Engineer: The target is a bacterial anti-sigma factor antagonist.

Target sequence: MDINRTHYNRCSVVWANGRIDTNTAPDLEKAFKEVINENKANIVFDMDEVNFISSRGIWVILETQKACKREDGDFVIAQANEDIKKSLDLAGVQHFVHMYDDLIEAVGSF

Starting nanobody: QVQLQESGGGLVQAGGSLRLSCAASGSVSPASSMGWYRQAPGKQREFVAISLLSVQFLAGSVKGRFTISRDNAKNTVYLQMNSLEPEDTAVYYCNVWPGTNDYWGQGTQVTVSA

Co-folded model of the target and the binder:
């Protein structure tokens, strides 16, 4: 799993690829925590190259959204594919986290 | 506006079992996250378990020993704790997250004697 971060004036984009599972989710969690610890609680998670997410990965998304809200920020998802959207919808993530098809729209929501 | 009441804590010997309950008063959507955290003396509050629709997730330290379940008709979440160890001694807190604000219970003490 590769993880990249891009910081803009109003938000930070965190990008990851491949599988978000028990082995990789801790690295993603660490990356999100580092961004929030830098007082950058407006996060876009770019899932364009993510092809799988486990319950551990979904928990990381939910805990990160909580952490963002506690800092008066927000957490949104961009570019999740149909299989990822189905997994997130079954878990109820759509009730907490806005999902955008377009990365520019997600960034522009801030 | 949600108020949470934990129950089921107490003193138990190592190897024993307890079942915690948390009843929510007020409106709690079935799509809200409900879960359990715990705090041992002198330590920070730590995650134990979460239930959200089709997802149930437990901390690694309790996986295989604890089970989380939920009765949406009663607005109640349960934590079944088996094979208890002295290290499980803590105040256990219920948490409800509807998406914007945390709601916390007052906590229930669990004490596991050797």
């Amino acid at each position: 799993m590769d993880i990249n971060r891009t910081h803009y004036n109003r938000c930070s984009v965190v990008w990851a690829n491949g599988r978000i599972d028990t082995n990789t989710a801790p690295d993603l969690e660490k990356a999100f925590k580092e961004v929030i610890n830098e007082n950058k609680a407006n996060i876009v998670f770019d899932m364009d190259e993510v092809n799988f997410i486990s319950s551990r990965g979904i928990w990381v998304i939910l805990e990160t959204q909580k952490a963002c809200k506690r800092e008066d920020g927000d957490f949104v998802i961009a570019q999740a594919n149909e299989d990822i959207k189905k997994s997130l919808d079954l878990a109820g993530v759509q009730h907490f986290v806005h999902m955008y098809d377009d990365l520019i729209e997600a960034v522009g929501s801030f | 506006q949600v108020q949470l009441q934990e129950s089921g804590g107490g003193l138990v010997q190592a190897g024993g079992s307890l079942r915690l309950s948390c009843a929510a008063s007020g409106s709690v959507s079935p799509a809200s996250s409900m879960g359990w955290y715990r705090q041992a003396p002198g330590k920070q509050r730590e995650f134990v378990a979460i239930s959200l629709l089709s997802v149930q997730f437990l901390a690694g330290s309790v996986k295989g020993r604890f089970t989380i379940s939920r009765d949406n008709a009663k607005n109640t979440v349960y934590l079944q704790m088996n094979s208890l160890e002295p290290e499980d001694t803590a105040v256990y807190y219920c948490n409800v997250w509807p998406g914007t604000n945390d709601y916390w219970g007052q906590g229930t003490q669990v004490t596991v004697s050797a």

Analyst: Every structure and binding outcome here is predicted from a modelled interface, not measured.

Engineer: What does Trp97Ile do in the binder's CDR3?

Analyst: Trp97 hydrogen-bonds to target Gln65 and lies against Gln65, Lys66, Lys69 and Phe96. The swap is predicted to be damaging. No reliable pose emerges, perhaps because isoleucine has neither a ring nor a hydrogen-bonding side chain.

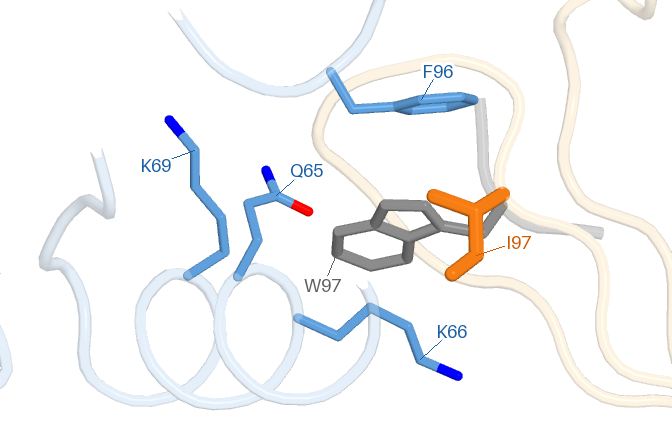
Trp97Ile, with the old side chain gray, the new one orange, and target Gln65, Lys66, Lys69 and Phe96 blue. Dashes in these pictures mark polar contacts in a single prediction; the text counts only contacts that most of the models share.

Engineer: And Leu52Phe, in CDR2?

Analyst: Leu52 touches target Leu62, Ala91 and Phe96. Computed binding goes down. The variant cannot be placed with confidence; the ring may be too bulky for this hydrophobic spot.

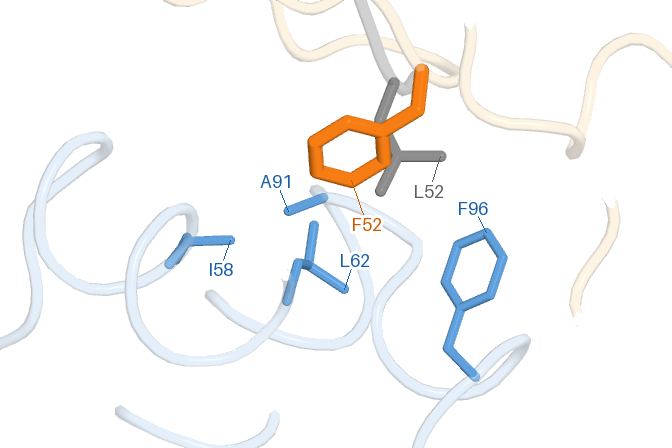
Leu52Phe beside target Ile58, Leu62, Ala91 and Phe96.

Engineer: What about Trp97Ser?

Analyst: This removes the ring spanning target Gln65, Lys66, Lys69 and Phe96, and is predicted to diminish binding. The pose is uncertain. Serine can hydrogen-bond, but is probably too short to cover that surface.

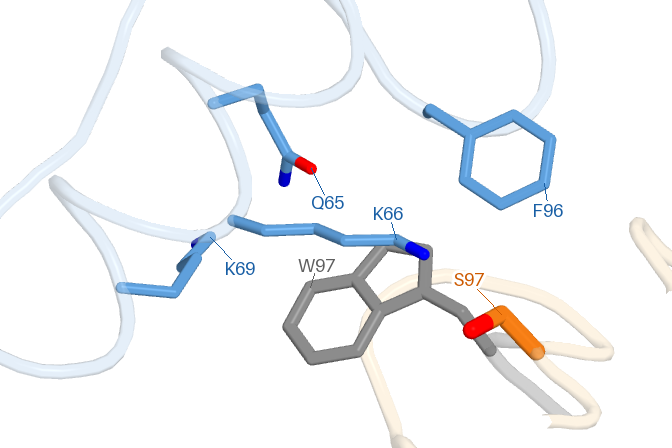
Trp97Ser with target Gln65, Lys66, Lys69 and Phe96.

Engineer: How does Asn95Tyr fare in CDR3?

Analyst: Asn95 only grazes target Lys66. The variant is predicted to bind more weakly, so the starting design remains the reference. Without a dependable pose, crowding by the larger side chain is only a guess.

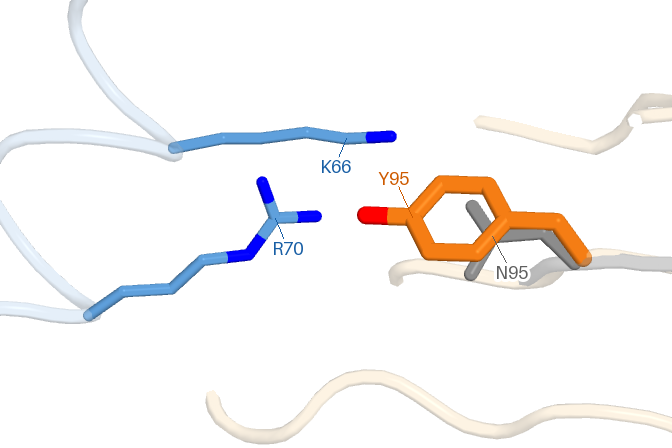
Asn95Tyr laid onto the earlier design's pose, near target Lys66 and Arg70.

Engineer: What happens with Trp97Tyr?

Analyst: Tryptophan's bond to target Gln65 and its packing around Lys66, Lys69 and Phe96 are at stake. The swap is predicted to be advantageous, and this variant becomes the reference. Tyr97 keeps the bond and most of the packing, trading target Lys69 for Leu62. Among other shifts, binder Asp102 gains a salt bridge to target Lys66, while binder Leu52 loses some packing. The smaller polar ring may settle better against this helix.

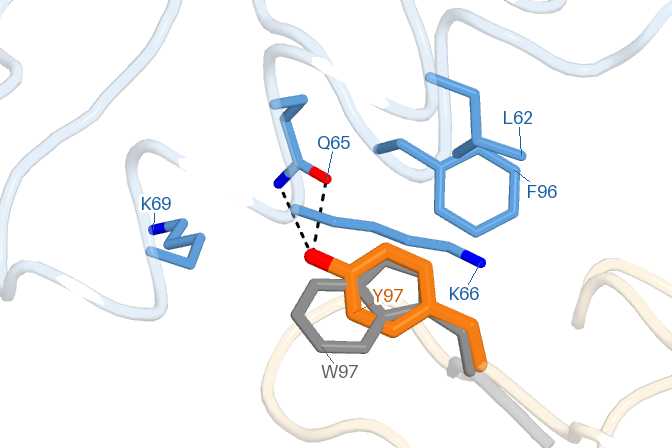
Trp97Tyr among target Leu62, Gln65, Lys66, Lys69 and Phe96.

Engineer: And Val55Phe, in CDR2?

Analyst: In the reference, Val55 rests only on target Ala91. Computed binding goes up sharply, and the swap is carried forward. Phe55 reaches target Ser55, Ile58, Trp59 and Leu62 as well as Ala91. The ring likely fills a mostly hydrophobic space between helices that valine leaves open.

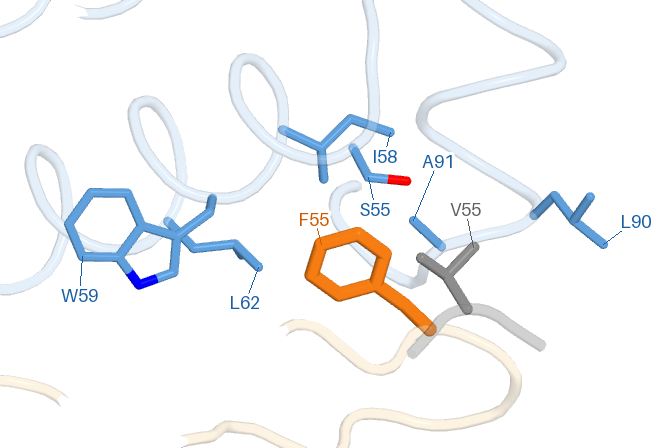
Val55Phe with target Ser55, Ile58, Trp59, Leu62, Leu90 and Ala91.

Engineer: What does Phe55Pro do?

Analyst: Phe55 bridges from target Ala91 to the helix bearing Ile58, Trp59 and Leu62. Replacing it is predicted to be very harmful. Proline retains only Ala91, and neighbouring binder contacts rearrange. It probably empties the space, and its constrained backbone may also distort the loop.

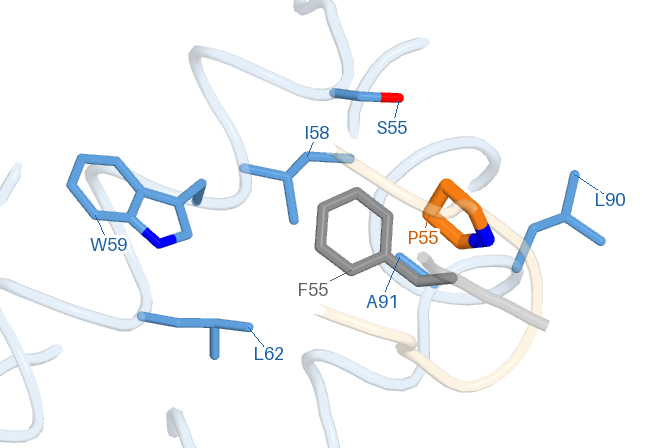
Phe55Pro with target Ser55, Ile58, Trp59, Leu62, Leu90 and Ala91.

Engineer: How about Tyr97Arg?

Analyst: Tyr97 bonds to target Gln65 and leans on Lys66 and Phe96. The variant is predicted to bind far more weakly. It has no trustworthy pose, but losing the ring while bringing positive charge near target Lys66 and Lys69 is a plausible cause.

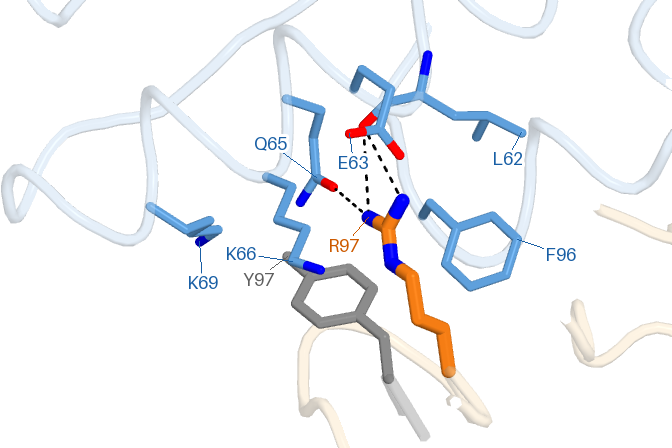
Tyr97Arg near target Leu62, Glu63, Gln65, Lys66, Lys69 and Phe96.

Engineer: And Phe57Lys, in CDR2?

Analyst: Phe57 covers target Ser55, Arg56 and Trp59. The swap is predicted to diminish binding greatly. Lysine still touches Arg56 and Trp59, while binder Gly99 loses its backbone bond to target Gln65. A flexible, positive chain beside an arginine is probably a poor substitute for a flat ring.

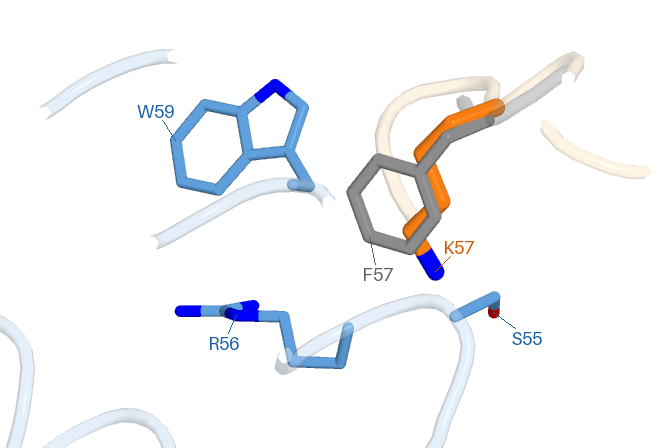
Phe57Lys against target Ser55, Arg56 and Trp59.

Engineer: What about Phe57Tyr?

Analyst: Phenylalanine again starts against target Ser55, Arg56 and Trp59. This swap is predicted to be tolerated, with about equal binding, and the reference keeps Phe57. Tyrosine meets the same residues, suggesting that the ring matters and the hydroxyl adds little.

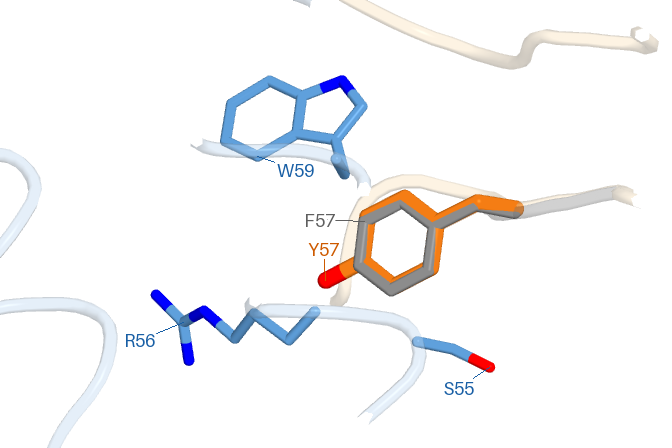
Phe57Tyr against target Ser55, Arg56 and Trp59.

Engineer: What comes of Ser33Gln, in CDR1?

Analyst: Ser33 contacts only target Phe96. The swap is predicted to boost binding and joins the reference. Gln33 keeps that contact, reaches target Leu62 and hydrogen-bonds to Lys66. Its longer reach and amide tip seem to outweigh the loss of binder Gly99's backbone bond to target Gln65.

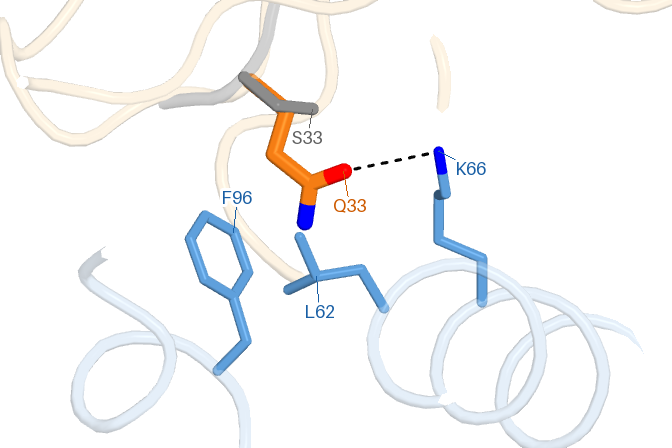
Ser33Gln beside target Leu62, Lys66 and Phe96.

Engineer: And Leu58Ile, in CDR2?

Analyst: Binder Leu58 has no lasting contact with the target. Computed binding stays about level, and the swap is not kept. Isoleucine makes no steady contact either, which likely explains the indifference.

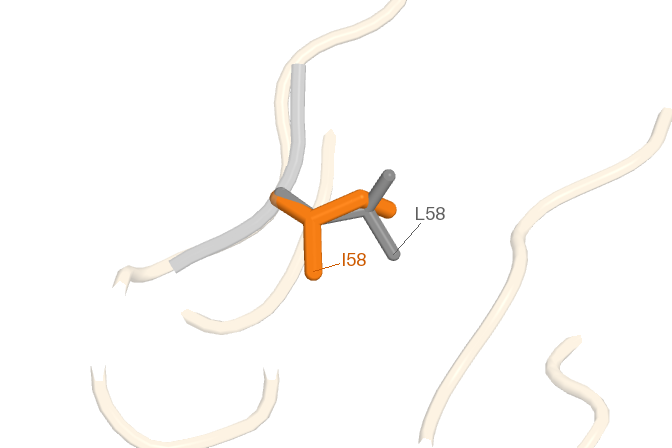
Leu58Ile, with no target residue close enough to draw.

Engineer: How does Gln33Asp fare?

Analyst: Gln33 touches target Leu62 and Phe96 and bonds to Lys66. The swap is predicted to be severely damaging, and no convincing pose results. Although aspartate could in principle pair with lysine, it is shorter than glutamine and may bury its charge against hydrophobic residues.

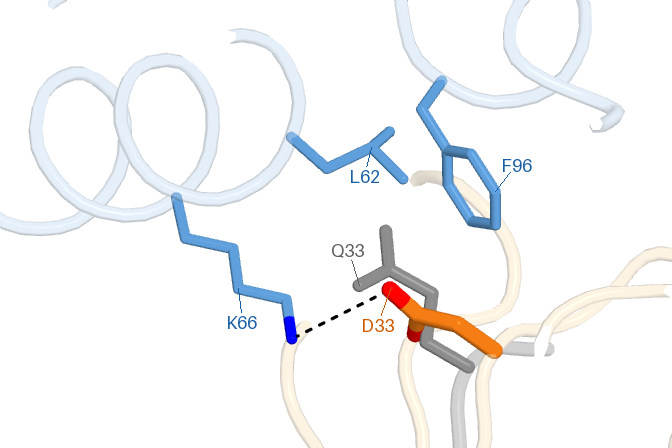
Gln33Asp beside target Leu62, Lys66 and Phe96.

Engineer: What about Ile50Trp, in CDR2?

Analyst: Ile50 just brushes target Trp59 and Lys66. Computed binding goes down steeply. Trp50 meets target Trp59 and Leu62 and hydrogen-bonds to Glu63, but binder Gln33 and Leu52 both lose target Leu62, and Leu52 also loses Ala91. The large ring apparently wins its contacts by displacing well-placed neighbours.

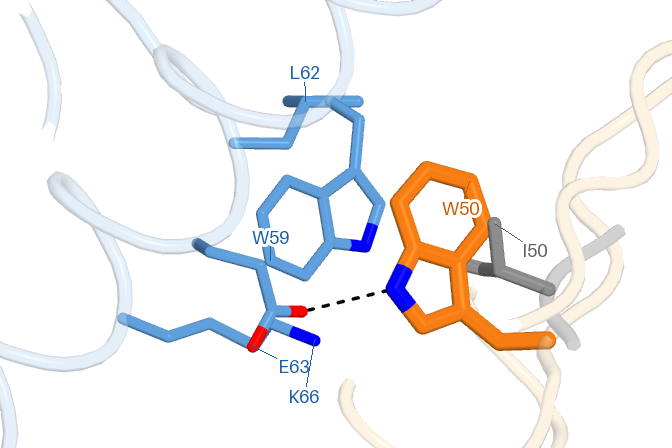
Ile50Trp with target Trp59, Leu62, Glu63 and Lys66.

Engineer: And Phe57Thr?

Analyst: Phe57 lies across target Ser55, Arg56 and Trp59. The swap is predicted to be harmful. Threonine holds only Trp59, and binder Phe55 loses its own contact with that residue. The short side chain probably cannot span the patch as a ring does.

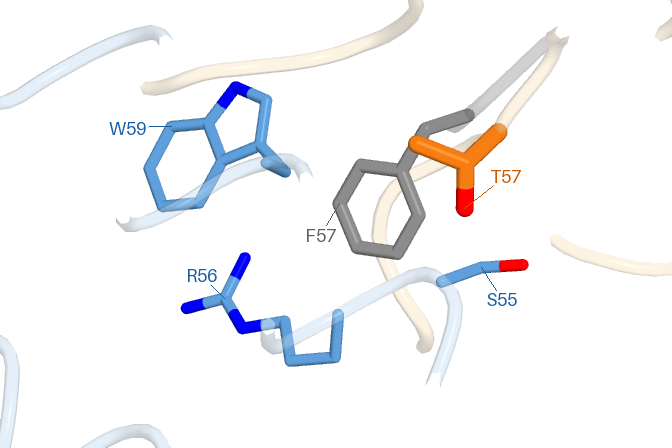
Phe57Thr against target Ser55, Arg56 and Trp59.

Engineer: What does Gly99Gln do in CDR3?

Analyst: Gly99 now only skims target Gln65, Lys69 and Phe96. The swap is predicted to be harmless but brings no clear gain, so glycine stays. Glutamine hardly reaches Gln65 and Phe96, suggesting a peripheral position with room to spare.

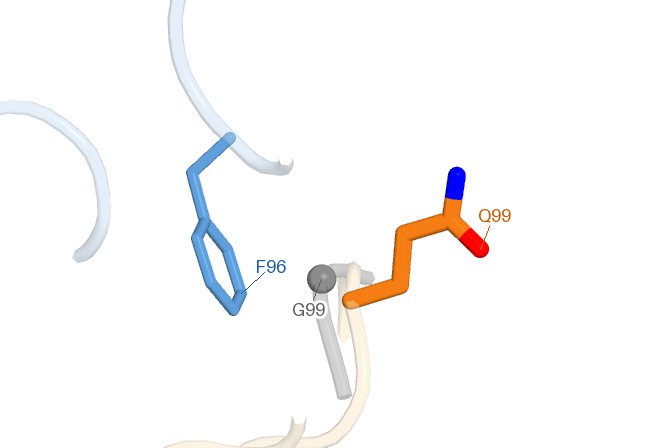
Gly99Gln near target Phe96.

Engineer: How about Phe55Ser?

Analyst: Binder Phe55 sits among target Ser55, Ile58, Trp59, Leu62 and Ala91. The variant is predicted to bind more weakly. The new serine only grazes target Leu90 and Ala91, and binder Ser54 loses its bond to Leu90. Binder Phe57 trades target Arg56 for Ile58 and Leu62, perhaps partly making up for the missing ring.

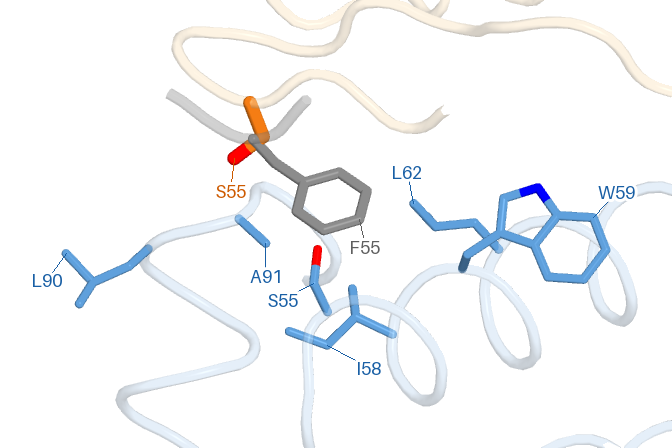
Phe55Ser with target Ser55, Ile58, Trp59, Leu62, Leu90 and Ala91.

Engineer: And Ser54Tyr, in CDR2?

Analyst: Ser54 hydrogen-bonds to the backbone of target Leu90. Computed binding is essentially unchanged, and the reference keeps serine. Tyr54 finds no stable contact, while binder Gln33 gains packing against target Lys66. The lost bond may be worth little, or that gain may offset it.

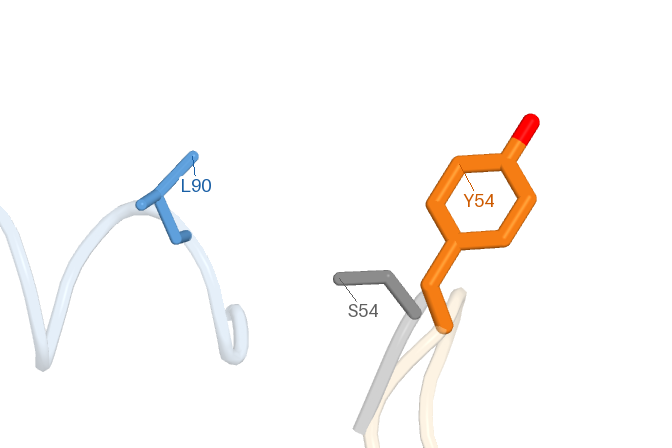
Ser54Tyr near target Leu90.

Engineer: Which design is best overall?

Analyst: The one carrying Trp97Tyr, Val55Phe and Ser33Gln, which is predicted to bind far more tightly than the start and has a confidently modelled interface.

Its sequence: QVQLQESGGGLVQAGGSLRLSCAASGSVSPASQMGWYRQAPGKQREFVAISLLSFQFLAGSVKGRFTISRDNAKNTVYLQMNSLEPEDTAVYYCNVYPGTNDYWGQGTQVTVSA

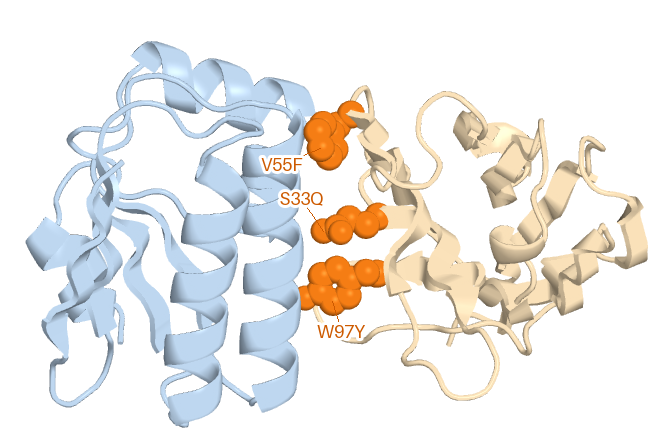
The final complex, with the target pale blue, the binder pale orange, and binder Gln33, Phe55 and Tyr97 as orange spheres.

Engineer: What does this target want from a binder?

Analyst: The predictions favor aromatic rings at three binder positions: phenylalanine at 55, between target Ile58, Trp59, Leu62 and Ala91; phenylalanine or tyrosine at 57, over target Arg56 and Trp59; and tyrosine at 97, bonding to target Gln65 and packing against Lys66 and Phe96. They also favor neutral glutamine at 33, reaching target Lys66, and leucine over phenylalanine at 52.

Around these, binder Tyr37 bonds to target Glu63 and Lys66, binder Phe47 rests on target Trp59, and binder Asp102 pairs with target Arg70, though no variant tests those positions. Binder positions 54, 58 and 99 accept the one swap tried at each.

The predictions disfavor losing any of the three rings, placing positive charge at 57 or 97 or aspartate at 33, and adding bulky rings at 50, 52 or 95.